# Mutating a minibinder against Gemmata SecD

The target is the preprotein translocase subunit SecD from Gemmata, possibly a single domain of it.

Target sequence: MIALLQASVLAVSSFGFGAPVLADRADEKVKVEFRRAETKNAEGLVEAKVEGTRTKVYLHKEADATNKDIASARVFEDDNKKVLIEVTFTKDGAKKIATLSGEHKGKPVAVVIDGKVVCAPVLRAPLTDKAQISGQFTKDEAEKIVKGLTAS

Starting minibinder: MKKKEKKQLRALRKVLRKYLNPKVYVYADSDKSTFSIFIFYPSEDDDDLPIYFSSTSFKDLLKQLYEYFGEEADDPNYKEVLDFLLKFIKEQ

Backbone model:
Amino acid sequence: MIALLQASVLAVSSFGFGAPVLADRADEKVKVEFRRAETKNAEGLVEAKVEGTRTKVYLHKEADATNKDIASARVFEDDNKKVLIEVTFTKDGAKKIATLSGEHKGKPVAVVIDGKVVCAPVLRAPLTDKAQISGQFTKDEAEKIVKGLTAS
Amino acid sequence: MKKKEKKQLRALRKVLRKYLNPKVYVYADSDKSTFSIFIFYPSEDDDDLPIYFSSTSFKDLLKQLYEYFGEEADDPNYKEVLDFLLKFIKEQ
């Protein structure tokens, strides 16, 4: 049903080589999006469940920040052995995130990894150049995500 | 992060866990430039969205928390948290 939109993009992308974009290249292995979200449904929003919970959020269709806005990422564990992903934004990415978090204060911002909402914290102040992602992932899963976020 | 701030952050975590939710997570960046707190909303259900606070200034982080809990000060537990936050803010 939706395949026509993807096929149209591939047809437009049939530049001089006549071949589709190479799928699953390292730099596109794991897709991340930071999306404004709402706690109540409205026209034009996409319903999504936060992984590992029963909570639903309603995503704006356009991503506010993506992989190209990430300079680096790493896995670490806190004192309680909880696995976290720390993302460091590029200078341009940090500006996008600061604007987003300032204008969307008190509302959730969803972190979407390969189409799944891994967390959607309510932001109470503008973010800086780093963010911590807390989700339902093992250390091995987090390491795969980090490698895929900045693969190029 | 300064030694005083580390001690105050631990005390803050204990207060938040005591009066709100034992699952409160507190993180300070190892390069000492960012303080981050996830607070799970005090409820009997873990389905509430966490609230994320972050700042490069510990005093600013405390002010963000004070503003937030002041919006919902009807809960006696929030009053205890507000009292501790004011104390820490004055010590900065």

All structures and outcomes here are computed predictions, not measurements.

## 1. Candidate L49D/E67L/E71Q

Introducing L49D/E67L/E71Q is predicted to lower binding sharply relative to the starting design, which remains the reference (the best design so far). In the reference, the binder's loop residue Leu49 nestles among target Thr55, Val57, Pro108 and Val122. On binder helix 2, Glu67 grazes target Lys105 and Glu71 forms a salt bridge with target Arg124. The candidate cannot be placed reliably. Putting a charge into Leu49's largely nonpolar site is a plausible cause, though the mutations are not separated.

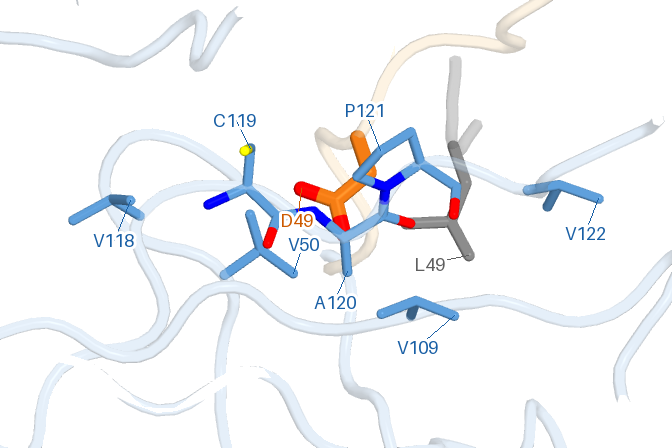
L49D laid onto the reference pose near target Val50, Pro121 and Val122, with the old side chain gray, the new one orange and target residues blue. Each close-up shows one of several predicted models, with close polar atoms joined by dashes; the text goes by what most predictions agree on, which may be fewer bonds.

## 2. Candidate Y68F

On a quick pass, Y68F seems binding-neutral in the prediction, so the reference stands. Tyr68, on binder helix 2, leans against target Arg124, and phenylalanine does the same, suggesting that the hydroxyl is dispensable. Elsewhere, binder Arg17 gains a hydrogen bond to target Asn80 without evident benefit.

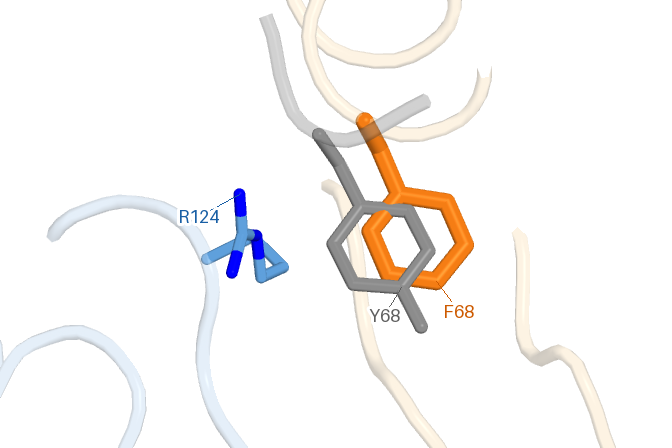
Y68F beside target Arg124.

## 3. Candidate E5V

With E5V, the modelled interaction is essentially undisturbed, and the mutation is not kept. Neither glutamate nor valine at this position in binder helix 1 makes lasting contact with the target. Binder Gln64 loses its contact with target Ala125, apparently at little cost.

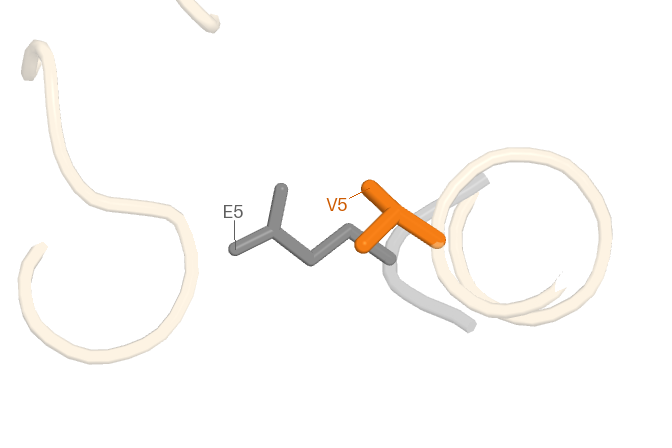
E5V, with no target residue close enough to draw.

## 4. Candidate Y52D

If the binder undergoes Y52D, its complex is expected to form less readily, so Tyr52 stays. This residue on binder strand 3 lies against target Pro121, Leu123 and Leu127, hydrogen-bonds to Gln132, and pairs its backbone with Val122 and Arg124. The aspartate variant has no dependable pose. A short, charged side chain probably cannot replace a ring covering that hydrophobic surface.

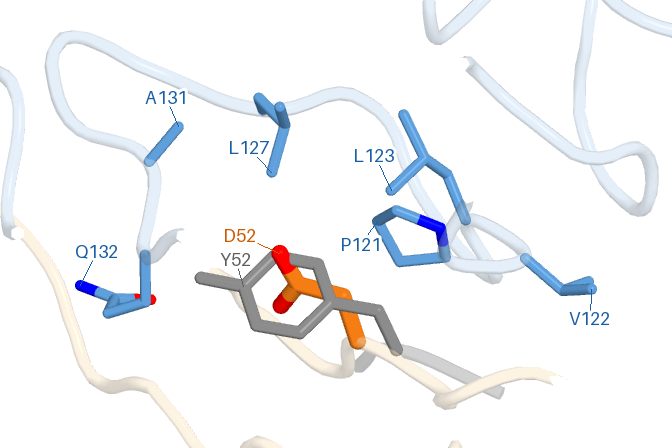
Y52D among target Pro121, Leu123, Leu127 and Gln132.

## 5. Candidate P50F

Honestly, the P50F mutant looks like a big step backward in predicted binding, and it is dropped. The binder's Pro50, just before strand 3, touches target Pro121 and makes a backbone hydrogen bond with Val122. With phenylalanine, the placement becomes uncertain. Proline's compact ring restricts the backbone and may hold it ready to pair, which a bulky aromatic would not do.

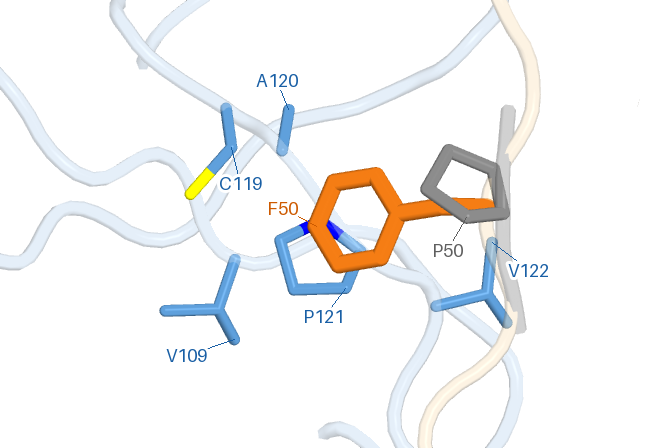
P50F laid onto the reference pose near target Cys119, Pro121 and Val122.

## 6. Candidate K32E/D47N/I51D

K32E/D47N/I51D likely makes a better binder, by prediction, and becomes the reference. On binder strand 3, Ile51 simply rests against target Arg124, whereas Asp51 adds a salt bridge to it, while binder Glu71 loses its own. In the binder's loops, position 32 stays out of steady contact, and D47N trades contact with target Arg54 for a brush with Thr55.

Binder Ser30 also reaches target Arg74, and binder Tyr52 engages target Gln132 more fully. The new charge pair is an appealing explanation, but no mutation is tested alone.

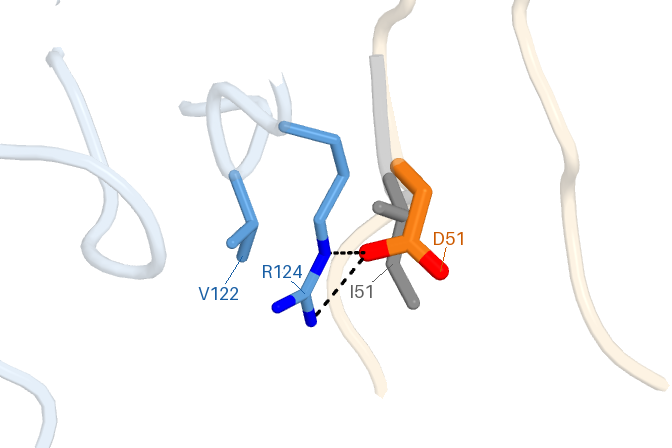
I51D beside target Val122 and Arg124.

## 7. Candidate Y25A

Introducing Y25A should leave predicted binding intact, and the reference is unchanged. Tyr25, on binder strand 1, now lies against target Lys82, while alanine makes no sustained contact. The ring therefore seems to contribute little.

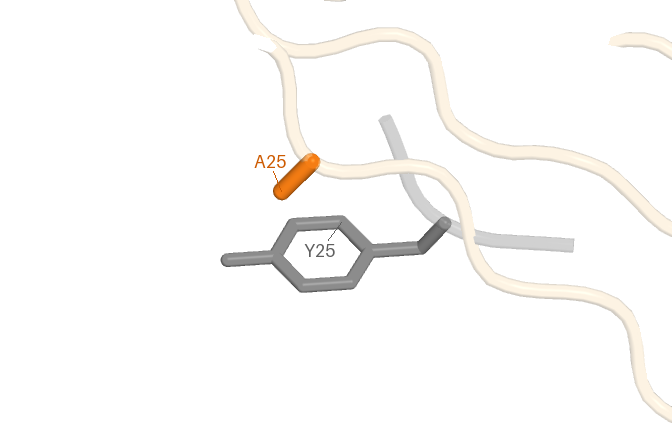
Y25A, with the old binder laid onto the new pose and no target residue close enough to draw.

## 8. Candidate N47I

At first look, N47I seems to hurt modelled binding, so Asn47 stays. This binder loop residue only skims target Thr55, and Ile47 gains a hydrogen bond to it through its backbone. However, binder Ser30 leaves target Arg74, and the salt bridge to target Asp79 passes from binder Arg13 to Arg10. The local gain does not explain the decline, which may reflect a wider shift.

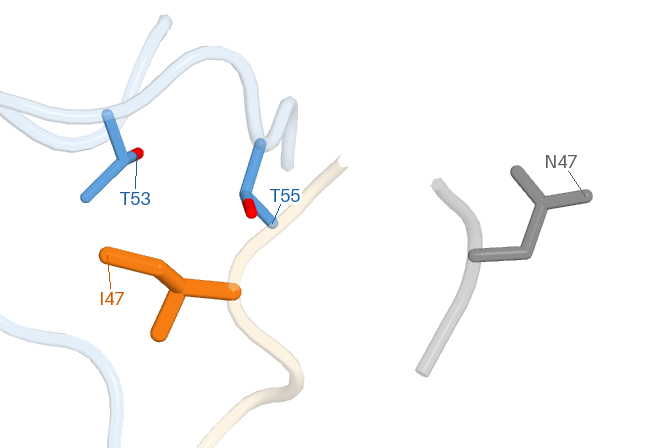
N47I near target Thr53 and Thr55, with the old binder laid onto the new pose.

## 9. Candidate Y25I/S54Q

Due to Y25I/S54Q, the predicted interaction is reinforced, and both mutations enter the reference. Binder Ile25 adds target Asp78 and Leu84 to the tyrosine's contact with Lys82. On binder strand 3, Ser54 only brushes the target loop around Leu127. The longer Gln54 lies against Leu127 and hydrogen-bonds to Thr128 and to the backbones of Thr128 and Lys130. Better nonpolar fit and longer polar reach could both contribute.

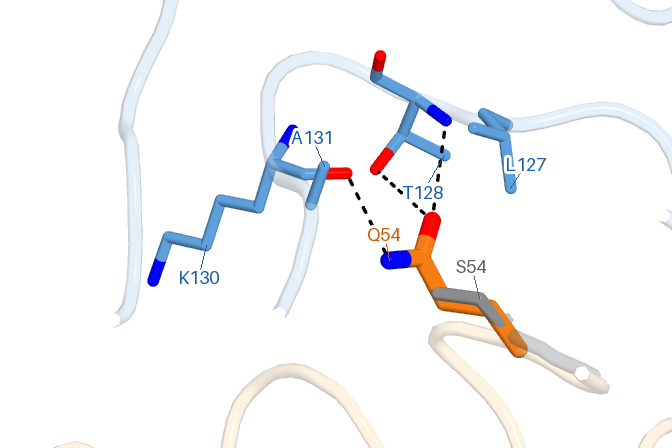
S54Q beside target Leu127, Thr128 and Lys130.

## 10. Candidate R17E/Q54E

If the binder undergoes R17E/Q54E, the complex is predicted to form less readily, and neither mutation is kept. Arg17, on binder helix 1, forms a salt bridge with target Asp79. Glutamate loses it, as does neighbouring binder Arg13. Binder Glu54 still engages target Leu127 and Thr128 but loses the bond to the Lys130 backbone, perhaps because it lacks glutamine's amide donor. Either change could be responsible.

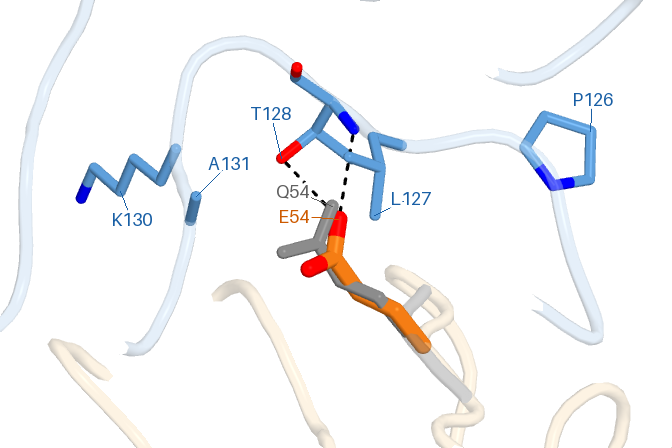
Q54E beside target Leu127, Thr128 and Lys130.

## 11. Candidate Y27R

Frankly, the Y27R mutant looks like an improvement in computed binding, and it becomes the reference. Tyr27, on binder strand 1, contacts target Phe76, Leu84 and Gln132. Arginine gives up Leu84 but keeps the others, including the hydrogen bond to Gln132, and adds a salt bridge with target Glu86. Its long stem and charged tip appear to suit this mixed surface. Nearby, binder Ser30 gains a backbone hydrogen bond to Glu86, while binder Ile25 loses target Asp78 and Lys82.

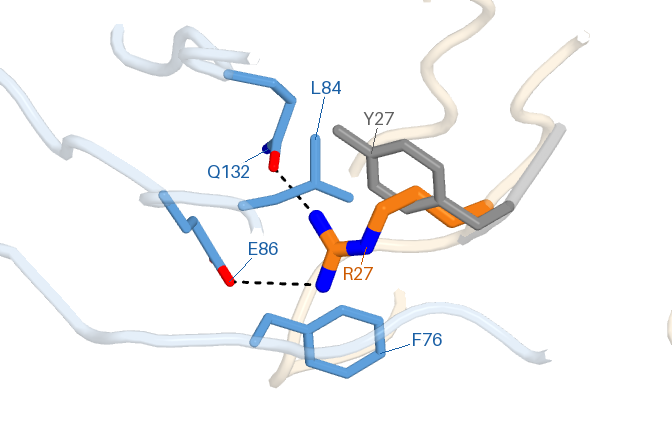
Y27R among target Phe76, Leu84, Glu86 and Gln132.

## 12. Candidate L49S/Y52F/Q54K

L49S/Y52F/Q54K is predicted to give a far poorer binder, so the reference holds. No trustworthy pose emerges. In the binder, serine removes Leu49's hydrophobic bulk, phenylalanine lacks the hydroxyl with which Tyr52 can bond to target Gln132, and lysine replaces Gln54's amide with a positive charge near target Lys130. Blame cannot be assigned, although replacing Leu49 with a polar residue again accompanies a large drop.

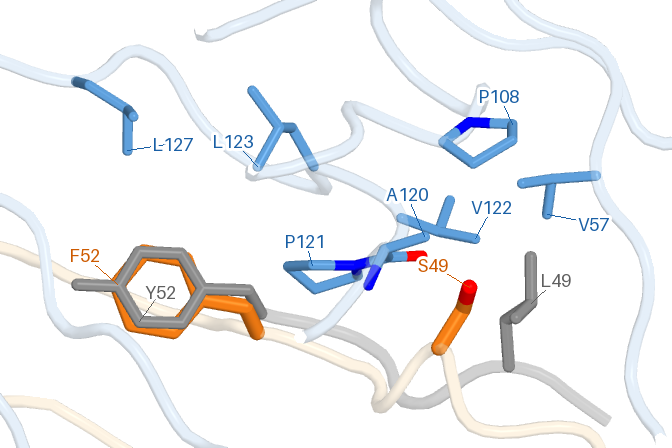
Y52F and L49S laid onto the reference pose near target Val57, Pro108, Pro121 and Leu127.

## 13. Candidate P50M/D51E

Introducing P50M/D51E is expected to lower binding greatly, and the pair is discarded. The binder's Pro50 pairs with the backbone of target Val122, and its Asp51 bridges to target Arg124, but the candidate's pose is unreliable. Since glutamate keeps the charge and P50F alone fares similarly, losing proline is the likelier cause.

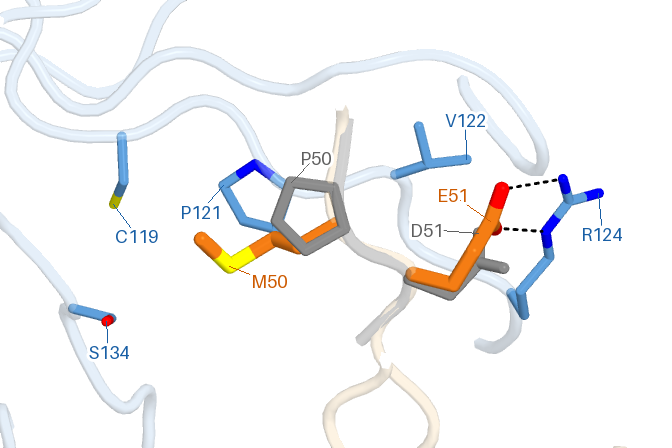
P50M/D51E near target Pro121, Val122 and Arg124.

## 14. Candidate T34V/D46G

A quick pass on T34V/D46G suggests that it hurts predicted binding, so the reference stays. Both sites lie in binder loops. Val34 touches target Lys130 as threonine does, and Gly46 extends aspartate's backbone bonding with target Thr55 to Lys56. Farther away, binder Arg17 loses its salt bridges to target Asp78 and Asp79, and binder Ile25 leaves target Leu84. Those losses may outweigh the local gain.

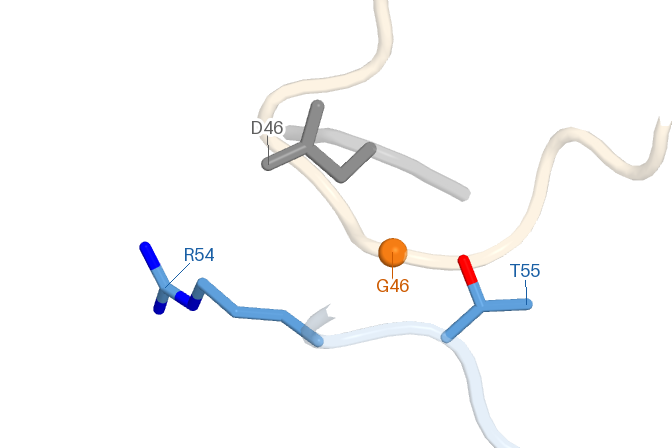
D46G beside target Arg54 and Thr55.

## 15. Candidate K3E/Q64D

Under K3E/Q64D, the computed interaction is about the same, and neither mutation is retained. Position 3 in binder helix 1 has no stable contact with either charge, and position 64 in helix 2 only grazes target Ala125 before and after. Binder Thr34 loses target Lys130, seemingly harmlessly.

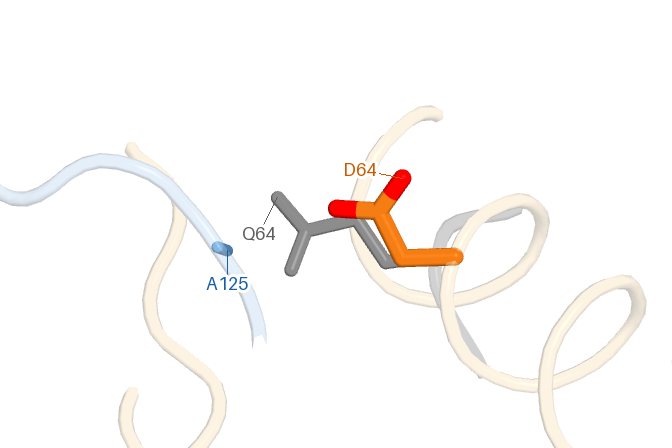
Q64D near target Ala125.

## 16. Candidate M1S

If the binder undergoes M1S, its complex is predicted to form less readily, so Met1 remains. Neither residue at the binder's N-terminus touches the target consistently. Distant contacts shift both ways: binder Arg17 loses target Asp78, for example, while binder Ser36 gains a hydrogen bond to target Gln132. The contacts give no direct explanation.

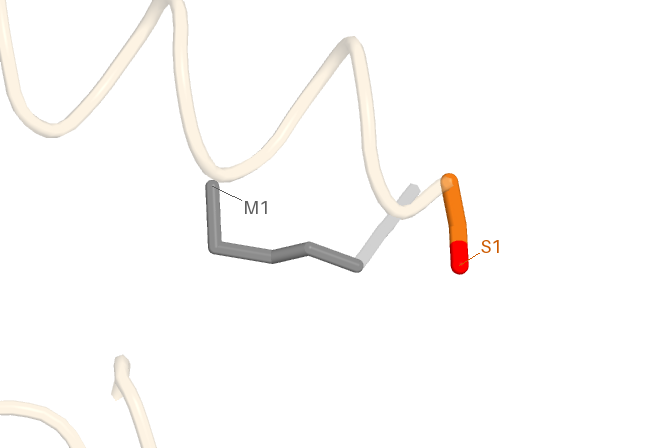
M1S, with the old binder laid onto the new pose and no target residue close enough to draw.

## 17. Candidate S30G/D51L

The S30G/D51L mutant honestly looks like a major step backward in modelled binding, and it is set aside. Binder loop residue Ser30 touches target Arg74 and hydrogen-bonds to Glu86, while glycine does neither. Binder Leu51 rests against target Val122 and Arg124 but cannot form a salt bridge. Binder Arg17 also loses its bridges, and new contacts from binder Arg27 and Asp29 apparently fail to compensate. The lost polar pairings probably matter, in unknown proportions.

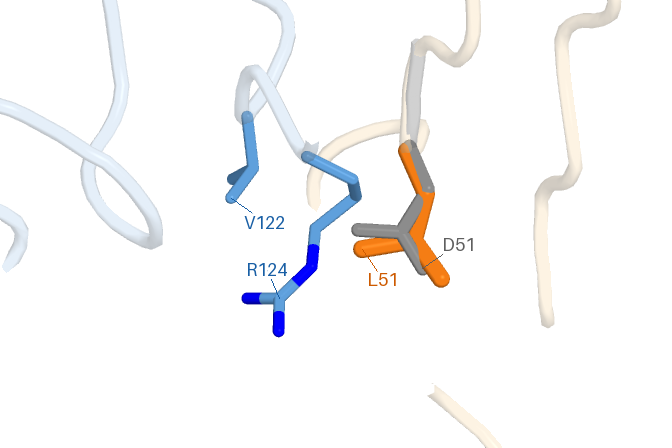
D51L beside target Val122 and Arg124.

## 18. Candidate R17D/R27E/D51E

R17D/R27E/D51E likely yields a poorer binder in the prediction, leaving the reference in place. Binder Asp17 loses the bridges to target Asp78 and Asp79. Binder Glu27 still touches target Phe76 and Gln132 but loses the Glu86 bridge and the Gln132 hydrogen bond. Binder Ser30 and Asp31 also release target Glu86 and Lys130, respectively. Because binder Glu51 keeps its bridge to target Arg124, the charge reversals facing acidic residues are the stronger suspects.

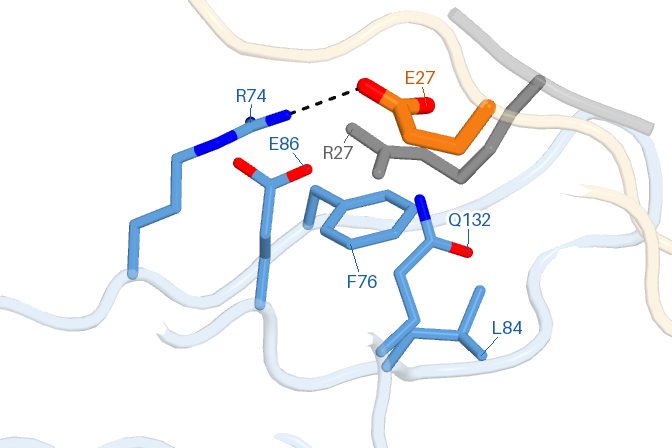
R27E among target Arg74, Phe76, Glu86 and Gln132.

## The final design and what the target favors

The best design is candidate 11, which carries Y25I/Y27R/K32E/D47N/I51D/S54Q and is predicted to bind far better than the start, with a confidently modelled interface.

Final sequence: MKKKEKKQLRALRKVLRKYLNPKVIVRADSDESTFSIFIFYPSEDDNDLPDYFQSTSFKDLLKQLYEYFGEEADDPNYKEVLDFLLKFIKEQ

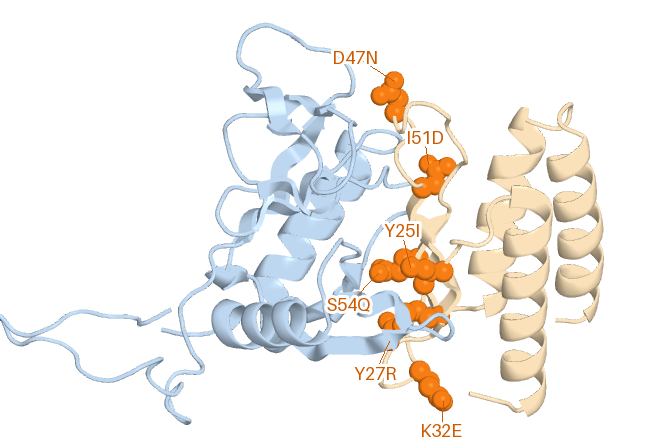
The final complex, with the target pale blue, the binder pale orange and side chains that differ from the start as orange spheres.

The predictions favor a binder whose backbone pairs with target Val122 and Arg124, supported by proline at binder position 50 and tyrosine at 52 over target Pro121, Leu123 and Leu127. Leucine at binder position 49 appears to suit the patch around target Val57 and Pro108.

Around this core, they favor complementary charges. The clearest case is binder Arg27 facing target Glu86. Evidence from combined mutations also supports binder Arg17 facing target Asp78 and Asp79, and binder Asp51 facing target Arg124. It likewise points to hydrogen-bonding side chains at binder Ser30, near target Glu86, and binder Gln54, near target Thr128. Binder positions 3, 5, 25, 64 and 68 tolerate the substitutions tried.

The predictions discourage replacing the binder's Pro50, putting small polar residues at 49 or 52, placing isoleucine at 47, and turning acidic side chains toward the target's acidic patches. A new local contact does not ensure a predicted gain, since it can come with losses elsewhere.